The target is an ester cyclase from Actinomycetes.

Target sequence: MTANKAVVKRFHEAANSGDMAELAKTIDEVVHPDAVIRTPLPIDTTGPEALKQIWAALFAIYPDIHLTVEDVIAEGDKVVTRTTVRGTHRGEFMGVAPTGKPVTYNEMFMFRFTDGRIVETWGVVDVYAQMKQIGVLPA

Starting antibody Fv, numbered sequentially along each chain: VH: EVQLVQSGAEVKKPGSSVKVSCKASGGTFRKYSFNWVRQAPGQGLEWMGGIFLIFGIANYAQKFQGRVTITADESTSTAYMELSSLRSEDTAVYFCARGDWLSPFAFDIWGQGTMVTVSS VL: QSVLTQPPSASGTPGLRVTISCSGSSSNSENLYVNWYQHLPGTAPKLLIHSNDKRPSGVPDRFSGSKSGTSASLAISGLQSEDEADYYCAAWDPSLASLVFGGGTKLTVL

The two are predicted to dock like this:
Amino acid sequence: MTANKAVVKRFHEAANSGDMAELAKTIDEVVHPDAVIRTPLPIDTTGPEALKQIWAALFAIYPDIHLTVEDVIAEGDKVVTRTTVRGTHRGEFMGVAPTGKPVTYNEMFMFRFTDGRIVETWGVVDVYAQMKQIGVLPA
Amino acid sequence: EVQLVQSGAEVKKPGSSVKVSCKASGGTFRKYSFNWVRQAPGQGLEWMGGIFLIFGIANYAQKFQGRVTITADESTSTAYMELSSLRSEDTAVYFCARGDWLSPFAFDIWGQGTMVTVSS
Amino acid sequence: QSVLTQPPSASGTPGLRVTISCSGSSSNSENLYVNWYQHLPGTAPKLLIHSNDKRPSGVPDRFSGSKSGTSASLAISGLQSEDEADYYCAAWDPSLASLVFGGGTKLTVL
Repeated sequence: MTANKAVVKRFHEAANSGDMAELAKTIDEVVHPDAVIRTPLPIDTTGPEALKQIWAALFAIYPDIHLTVEDVIAEGDKVVTRTTVRGTHRGEFMGVAPTGKPVTYNEMFMFRFTDGRIVETWGVVDVYAQMKQIGVLPA
Repeated sequence: EVQLVQSGAEVKKPGSSVKVSCKASGGTFRKYSFNWVRQAPGQGLEWMGGIFLIFGIANYAQKFQGRVTITADESTSTAYMELSSLRSEDTAVYFCARGDWLSPFAFDIWGQGTMVTVSS
Repeated sequence: QSVLTQPPSASGTPGLRVTISCSGSSSNSENLYVNWYQHLPGTAPKLLIHSNDKRPSGVPDRFSGSKSGTSASLAISGLQSEDEADYYCAAWDPSLASLVFGGGTKLTVL
């Protein structure tokens, strides 16, 4: 396992702990202060703070969120993950009150590294699957 | 400050189409949903559909599916609603309304309304 | 089908309290977030309450919302003549993937 793969593994383990304090500590340790966190979400910050805001929202919506890492590919300074995300809709999402429904969706992220720290993330998240499963879009 | 300004009143014939514009000022256009709500004479408010600009996805009330198209132009900060195959019962005031991405169906800013009259 | 039912009219006395009800008819309406709008005919609607009980900035605190089960309520304390308007409840119904408005309540201040 490359050092960069190990950092990505550590990040996913912290996320799967369900403990925002543990995840925030891990983010501060492995994410560069000036990291570019690419997200369609209208987050006004960058770096570790942007990522913490995204995950705080995810924990609020899906308190039992779990990421199954299906594939990890590393080349050069980049690590790509393919994950299956599962959770239960327990918090408000896009104006929809908690439905209690199980949700499953796929995502892929690329993590770019400098000196063992994440300096950039890109990702594709299947928001369409989420929206259909919770009733923001027709089934 | 933050405003939604709609195009002016229109008189249309049955079978035609109308396109109403809604120009946003005073804010970041992309982070909002833009929704269209109409009120026919003597009737209540009726949601027609909206667009989530963050995701580029439009959603329509079943009643209007196939007749309504909602689009947006980020370069001009303008949302549009086009209603085709107009009937006399489409005579109404058409409002655009804004919600943020977290609460896209709680409309904090509304346009002034556009009267559309459908008559022969 | 989700229907939000409001009384077609209500009346209140200046300085006193009035409530306006909004009742859902489907089993999933118990879990809906209800918003409230004030609408003076000839003007744009105004958001008074969102997410059942939250008041946007600039809305006087004499307006309050609550929800219990399938029933939501807008309360107006210290009723004023300018509160005479139409009031609509609304909720996103995920089973319809649609925003549903109540029929509206015309409030008269006597």

Every structure and outcome below is a computed prediction about the interface, and none comes from a laboratory measurement.

## Step 1: Heavy-chain positions 52, 54 and 102

One would expect the heavy-chain F52->Y/I54->T/L102->Q variant, compared with the starting design, to bind the target more tightly. In CDR-H2, F52 lies against target M94, M131 and V136, whereas Y52 only grazes V136 and L137. The smaller, more polar T54 likewise loosens the contact with target P40 and P42. In CDR-H3, Q102 keeps the hydrogen bond to target G95, which joins backbone to backbone and so can survive a change of side chain.

Meanwhile, heavy-chain F55 gains contact with target L41 and M131. Better seating of this ring may outweigh the lost packing, but no single substitution can take the credit. All three are carried forward.

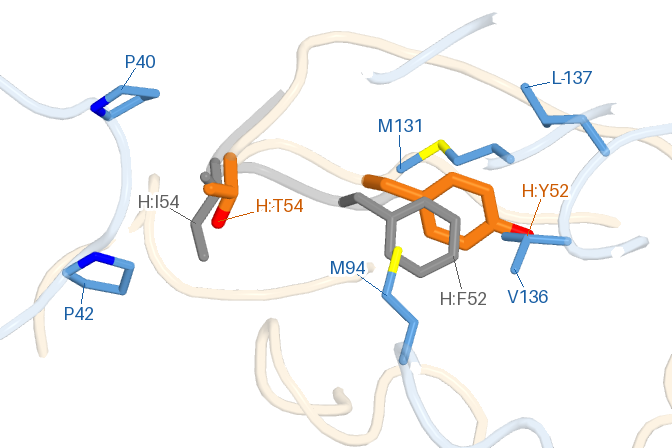
Heavy-chain F52->Y/I54->T near target P40, P42, M94, M131, V136 and L137, with old side chains in gray, new ones in orange and target residues in blue. Here and below, any dashes link polar atoms that lie close in one sampled model; some don't hold up in repeat predictions, and the text doesn't count them.

## Step 2: Heavy-chain positions 101 and 104

Introduced into the best design so far, heavy-chain W101->Y/P104->G produces a large predicted loss in binding. W101 spreads its broad indole ring over target L41 and P42. Y101 keeps P42 but loses L41, and it forms a backbone hydrogen bond with target G95 while heavy-chain Q102 loses its own. P104 rests on target M94, whereas G104 merely brushes E92 and G95. Heavy-chain F105 also slips off target V136.

Replacing proline with glycine removes nonpolar surface and frees the backbone, so CDR-H3 may be losing both grip and shape. The pair is dropped.

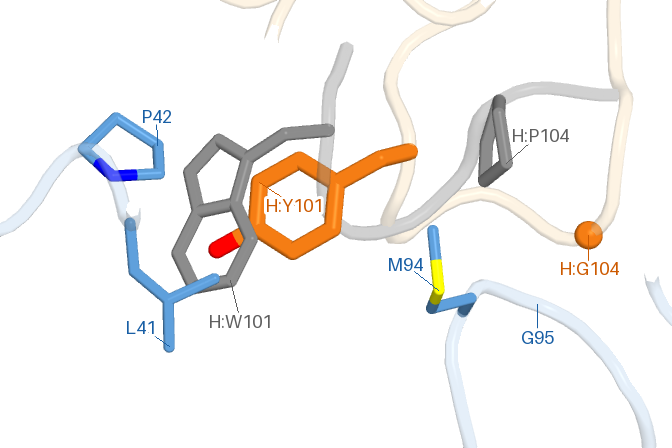
Heavy-chain W101->Y/P104->G with target L41, P42, M94 and G95.

## Step 3: Heavy-chain positions 31 and 57, light-chain position 33

Heavy-chain K31->R/I57->L with light-chain Y33->F, when compared with the best design so far, produces roughly equivalent predicted binding. In CDR-H1, R31 keeps the lysine's contact with target P42 and adds a hydrogen bond to its backbone. L57, in CDR-H2, stays against target Y128 and M131 but gives up L137. In CDR-L1, F33 still covers target E92 and A97, trading G95 for V96.

Small gains and losses may cancel here, though the result suggests that light-chain position 33 can do without its hydroxyl. None of these substitutions is kept from this step.

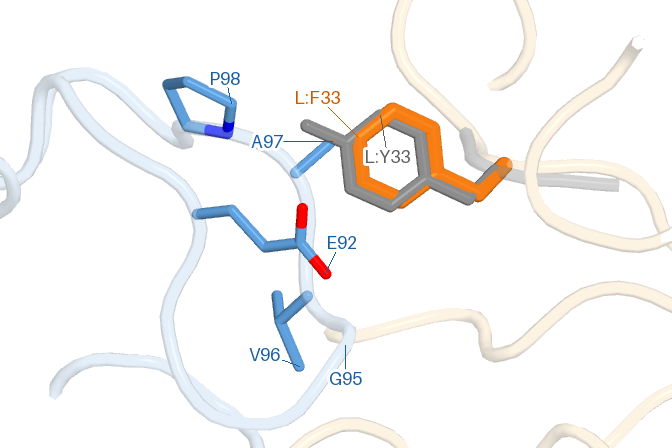
Light-chain Y33->F with target E92, G95, V96, A97 and P98.

## Step 4: Heavy-chain positions 55 and 104

On this prediction, heavy-chain F55->M/P104->W would make binding much weaker. F55 touches target L41 and M94, both in loops, along with V127 and M131 in a helix. Methionine is also hydrophobic, but it is slimmer and more flexible, and it retains only M94 and V127. W104 meets target M94 just as the proline does, so its bulk earns no new partner, although heavy-chain F105 picks up target V96.

The cost could come from losing the ring at 55, the backbone restraint at 104, or both. Neither substitution is kept.

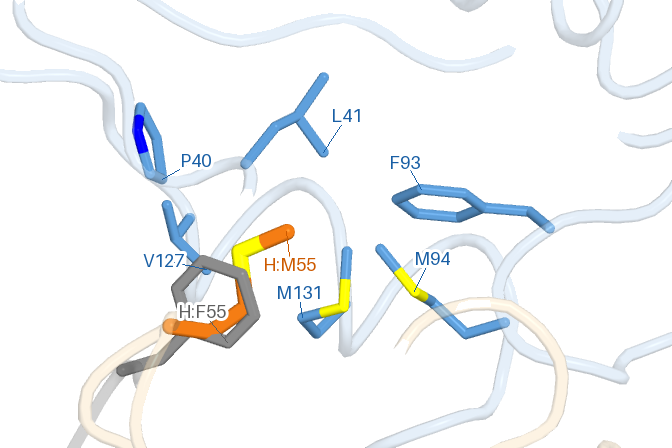
Heavy-chain F55->M with target P40, L41, F93, M94, V127 and M131.

## Step 5: Heavy-chain positions 31 and 102, light-chain position 33

One would expect the variant combining heavy-chain K31->S/Q102->N and light-chain Y33->A to bind more weakly than the best design so far. All three side chains become shorter. S31 still reaches target P42, but N102 loses the backbone hydrogen bond to target G95. A33 only skims target G95 and A97, where the tyrosine lies firmly across these residues and E92. Heavy-chain T54 gains packing with target P40, while heavy-chain F105 loses V136.

The losses cluster on the target loop around G95, which plausibly explains the decline. The set is discarded.

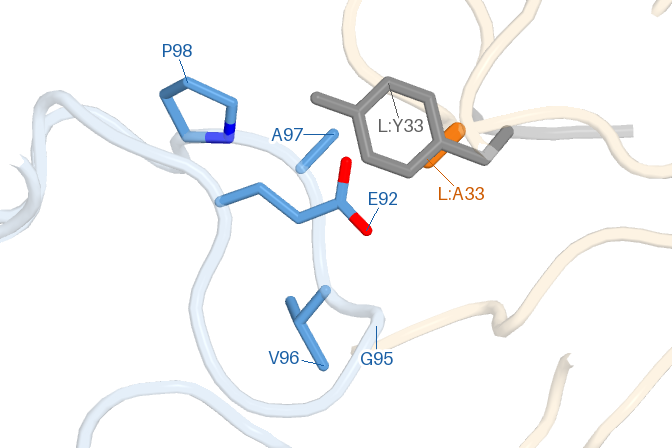
Light-chain Y33->A with target E92, G95, V96, A97 and P98.

## Step 6: Heavy-chain position 31, light-chain position 94

Introduced into the best design so far, heavy-chain K31->R with light-chain P94->V produces a predicted gain in binding. As in step 3, R31 lies against target P42 and hydrogen-bonds to its backbone. Arginine's long arm and hydrogen-bond donors suit an exposed carbonyl well. In CDR-L3, P94 sits against target V96, T99 and G135, while V94 makes only light contact with these and I134. Heavy-chain F105 loses its packing with target V136.

The new hydrogen bond is the most visible benefit, but it brings no net gain in step 3, so the valine may contribute in a way the contacts do not show. Both substitutions are carried forward.

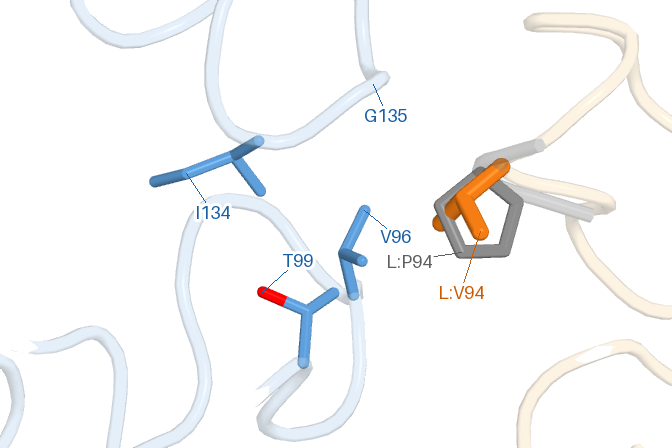
Light-chain P94->V with target V96, T99, I134 and G135.

## Step 7: Light-chain position 33

Light-chain Y33->V, when compared with the best design so far, produces looser predicted binding. In the current design, Y33 covers target E92, V96 and A97. Valine keeps E92 and A97 but loses V96, and heavy-chain Q102 loses its hydrogen bond to target G95.

Because this substitution stands alone, the loss belongs to position 33. Hydrophobicity by itself seems insufficient, and the ring's breadth may help hold the target loop where the heavy chain can bond to it. Tyrosine stays.

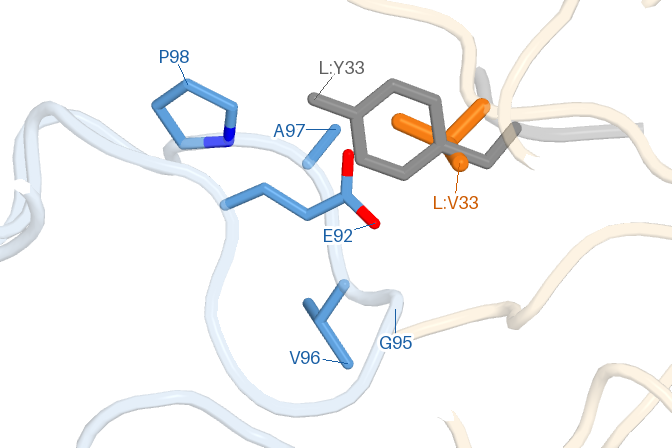
Light-chain Y33->V with target E92, G95, V96, A97 and P98.

## Step 8: Heavy-chain positions 55 and 101

On this prediction, heavy-chain F55->N/W101->M would make binding much weaker. The variant has no reliably modelled position on the target, so its contacts cannot be interpreted.

The old contacts offer a likely reason. F55 covers target L41, M94, V127 and M131, a greasy patch poorly suited to a small, polar asparagine. W101 covers target L41 and P42 with a flat face that methionine lacks. Both rings around L41 thus disappear together, and their separate costs remain unknown. The pair is dropped.

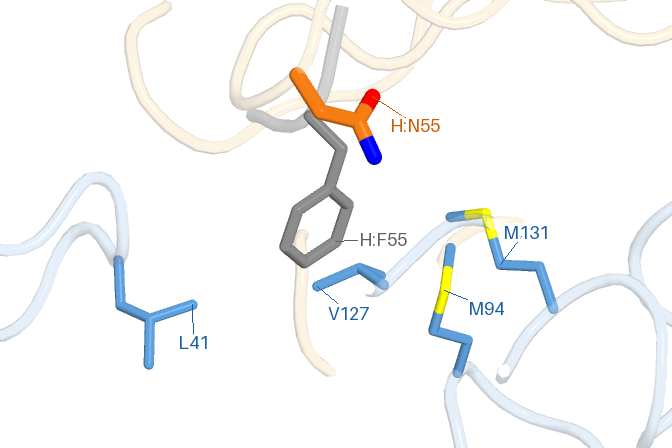
Heavy-chain F55->N, with the variant laid onto the earlier design's pose, near target L41, M94, V127 and M131.

## Step 9: Light-chain position 33

One would expect the light-chain Y33->P variant, compared with the best design so far, to bind far more weakly. The tyrosine's packing against target E92, V96 and A97 gives way to faint contact with G95 and A97.

Proline has little reach, lacks a backbone NH and restricts the shape of its loop. Those backbone effects may be why it fares worse than valine does in step 7. It is not kept.

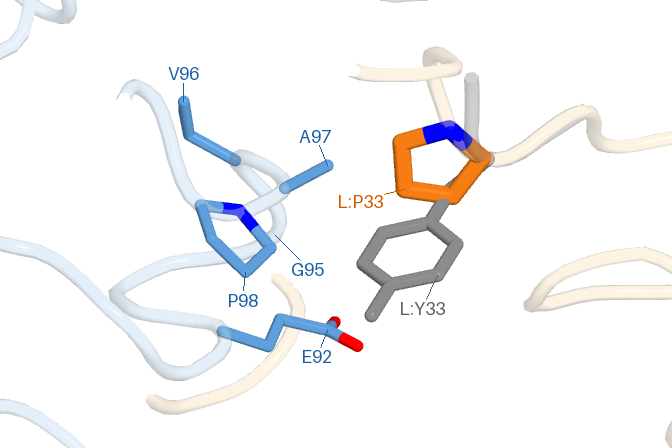
Light-chain Y33->P with target E92, G95, V96, A97 and P98.

## Step 10: Light-chain positions 28, 33 and 92

Introduced into the best design so far, light-chain N28->E/Y33->H/W92->N produces a large predicted loss in binding. Position 28, in CDR-L1, makes no consistent target contact before or after. H33 keeps target E92 and A97 but misses V96. In CDR-L3, W92 lies against target V96 and V136 and hydrogen-bonds to the backbone of G135, whereas N92 loses that bond and only grazes V96 and G135.

Target V96 therefore loses close contact with both aromatic partners, which, together with the missing bond, probably accounts for much of the decline. All three substitutions are discarded.

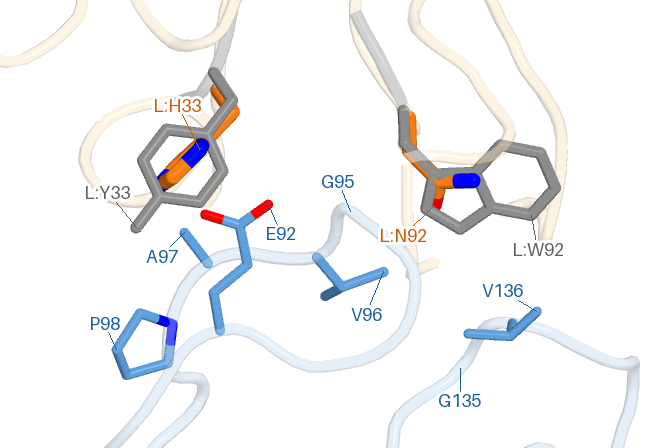
Light-chain Y33->H/W92->N with target E92, G95, V96, A97, P98, G135 and V136.

## Step 11: Light-chain position 92

Light-chain W92->H, when compared with the best design so far, produces about equivalent predicted binding. Histidine preserves the packing against target V96 and V136 and the hydrogen bond to the G135 backbone.

Both side chains offer a flat ring with an NH donor, and that combination appears to matter more than tryptophan's full size. With no clear gain, W92 remains.

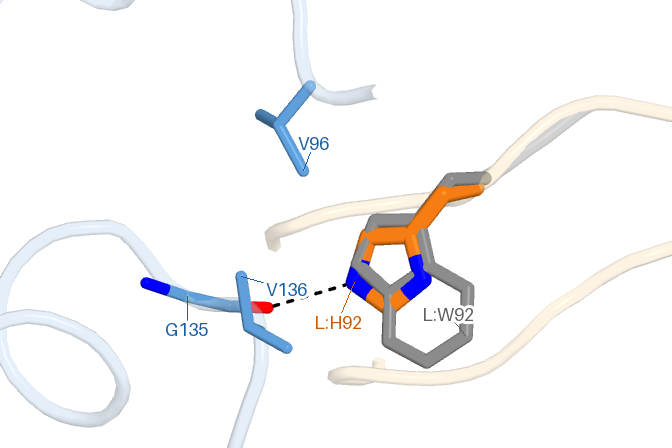
Light-chain W92->H with target V96, G135 and V136.

## Step 12: Heavy-chain position 57, light-chain positions 31 and 32

On this prediction, heavy-chain I57->Y with light-chain N31->Q/L32->V would make binding weaker. Y57 keeps the isoleucine's contacts with target M131 and L137 and adds Y128. In CDR-L1, position 31 brushes target A97 and P98 both before and after, as position 32 does A97.

These contacts do not explain the loss, a reminder that touching more of the target need not mean a better fit. The set is dropped.

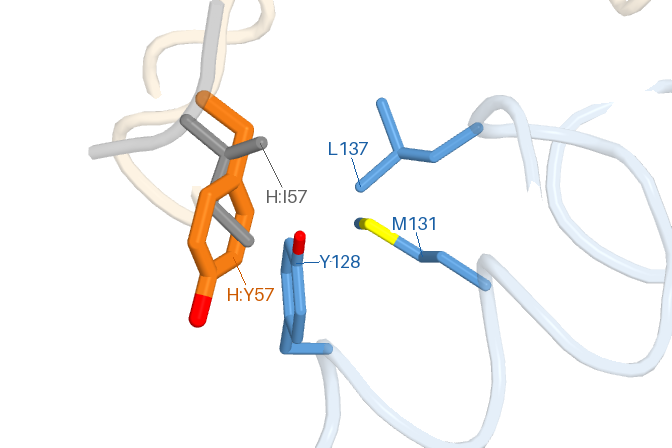
Heavy-chain I57->Y with target Y128, M131 and L137.

## Step 13: Light-chain positions 92 and 94

One would expect the light-chain W92->Q/V94->S variant to bind far more weakly than the best design so far. The prediction cannot place it on the target with confidence, so no new contacts can be assigned.

Glutamine can donate a hydrogen bond, but it lacks the ring that both tryptophan and histidine set against target V96 and V136. Serine also removes the valine's modest nonpolar cover near target V96, T99, I134 and G135. The result fits a preference for a ring at 92, without isolating it. Neither substitution is kept.

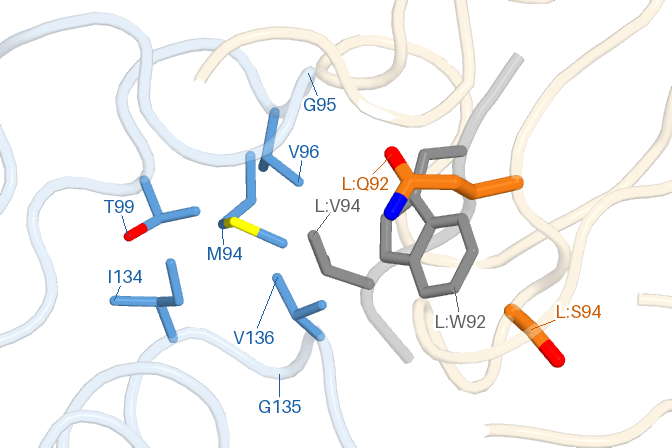
Light-chain W92->Q/V94->S with target M94, G95, V96, T99, I134, G135 and V136.

## Step 14: Heavy-chain position 105

Introduced into the best design so far, heavy-chain F105->H produces a predicted gain in binding. This CDR-H3 position only skims target M94 and V136, whichever ring it carries.

The gain belongs to this one substitution, yet the contacts do not account for it. A smaller, more polar ring might suit a lightly engaged site or help the loop settle. H105 is carried forward.

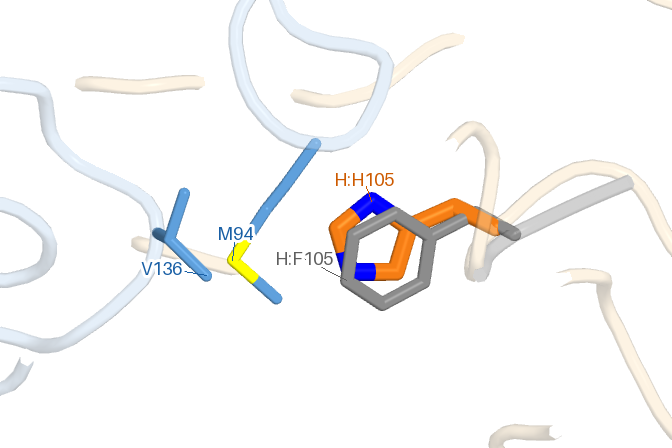
Heavy-chain F105->H with target M94 and V136.

## Step 15: Heavy-chain position 52, light-chain position 32

Heavy-chain Y52->D with light-chain L32->H, when compared with the best design so far, produces much looser predicted binding. In the current design, Y52 rests against target M94 and V136, and L32 has no consistent contact. The variant adopts a different pose, with D52 against target K9 and H32 grazing target E22.

Burying a charged carboxylate between methionine and valine is costly, so D52 is the likelier cause of the move, although it is not tested alone. Both substitutions are discarded.

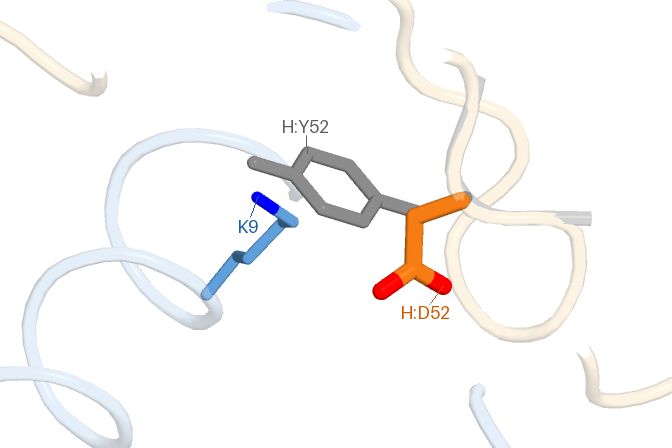
Heavy-chain Y52->D with target K9, with the old binder laid onto the new pose.

## The resulting design

The best design overall comes from step 14 and carries heavy-chain K31->R/F52->Y/I54->T/L102->Q/F105->H and light-chain P94->V. It is predicted to bind much more tightly than the starting design, and its interface is modelled with confidence.

Final sequence: VH: EVQLVQSGAEVKKPGSSVKVSCKASGGTFRRYSFNWVRQAPGQGLEWMGGIYLTFGIANYAQKFQGRVTITADESTSTAYMELSSLRSEDTAVYFCARGDWQSPHAFDIWGQGTMVTVSS VL: QSVLTQPPSASGTPGLRVTISCSGSSSNSENLYVNWYQHLPGTAPKLLIHSNDKRPSGVPDRFSGSKSGTSASLAISGLQSEDEADYYCAAWDVSLASLVFGGGTKLTVL

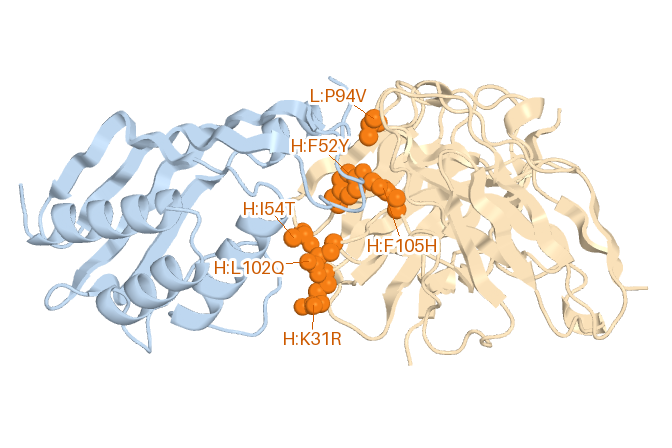
The whole final complex, with the target in pale blue, the binder in pale orange and the side chains that differ from the start as orange spheres.

## What this target wants from a binder

The predictions favor aromatic rings laid over a mostly nonpolar surface of loops and helix. On the heavy chain, F55 spans target L41, M94, V127 and M131, W101 covers L41 and P42, and Y52 covers M94 and V136. Compact nonpolar residues fill in around them: heavy-chain I57 against target Y128, M131 and L137, heavy-chain P104 against target M94, and light-chain A97 against target L137 and P138. Light-chain position 33 favors a broad ring over target E92, V96 and A97, either tyrosine or probably phenylalanine. Light-chain position 92 favors a ring that also donates a hydrogen bond, either tryptophan or histidine.

The favored hydrogen bonds all go to the target's backbone: heavy-chain R31 to P42, heavy-chain N59 to V136, the heavy-chain Q102 backbone to G95, and light-chain W92 to G135. Histidine is preferred to phenylalanine at the lightly engaged heavy-chain position 105.

The clearest thing to avoid is valine or proline at light-chain position 33. From combined substitutions, and so less certainly, the predictions also disfavor shrinking heavy-chain F55 or W101, replacing heavy-chain P104, placing a charge at heavy-chain position 52, and exchanging the ring at light-chain position 92 for an amide.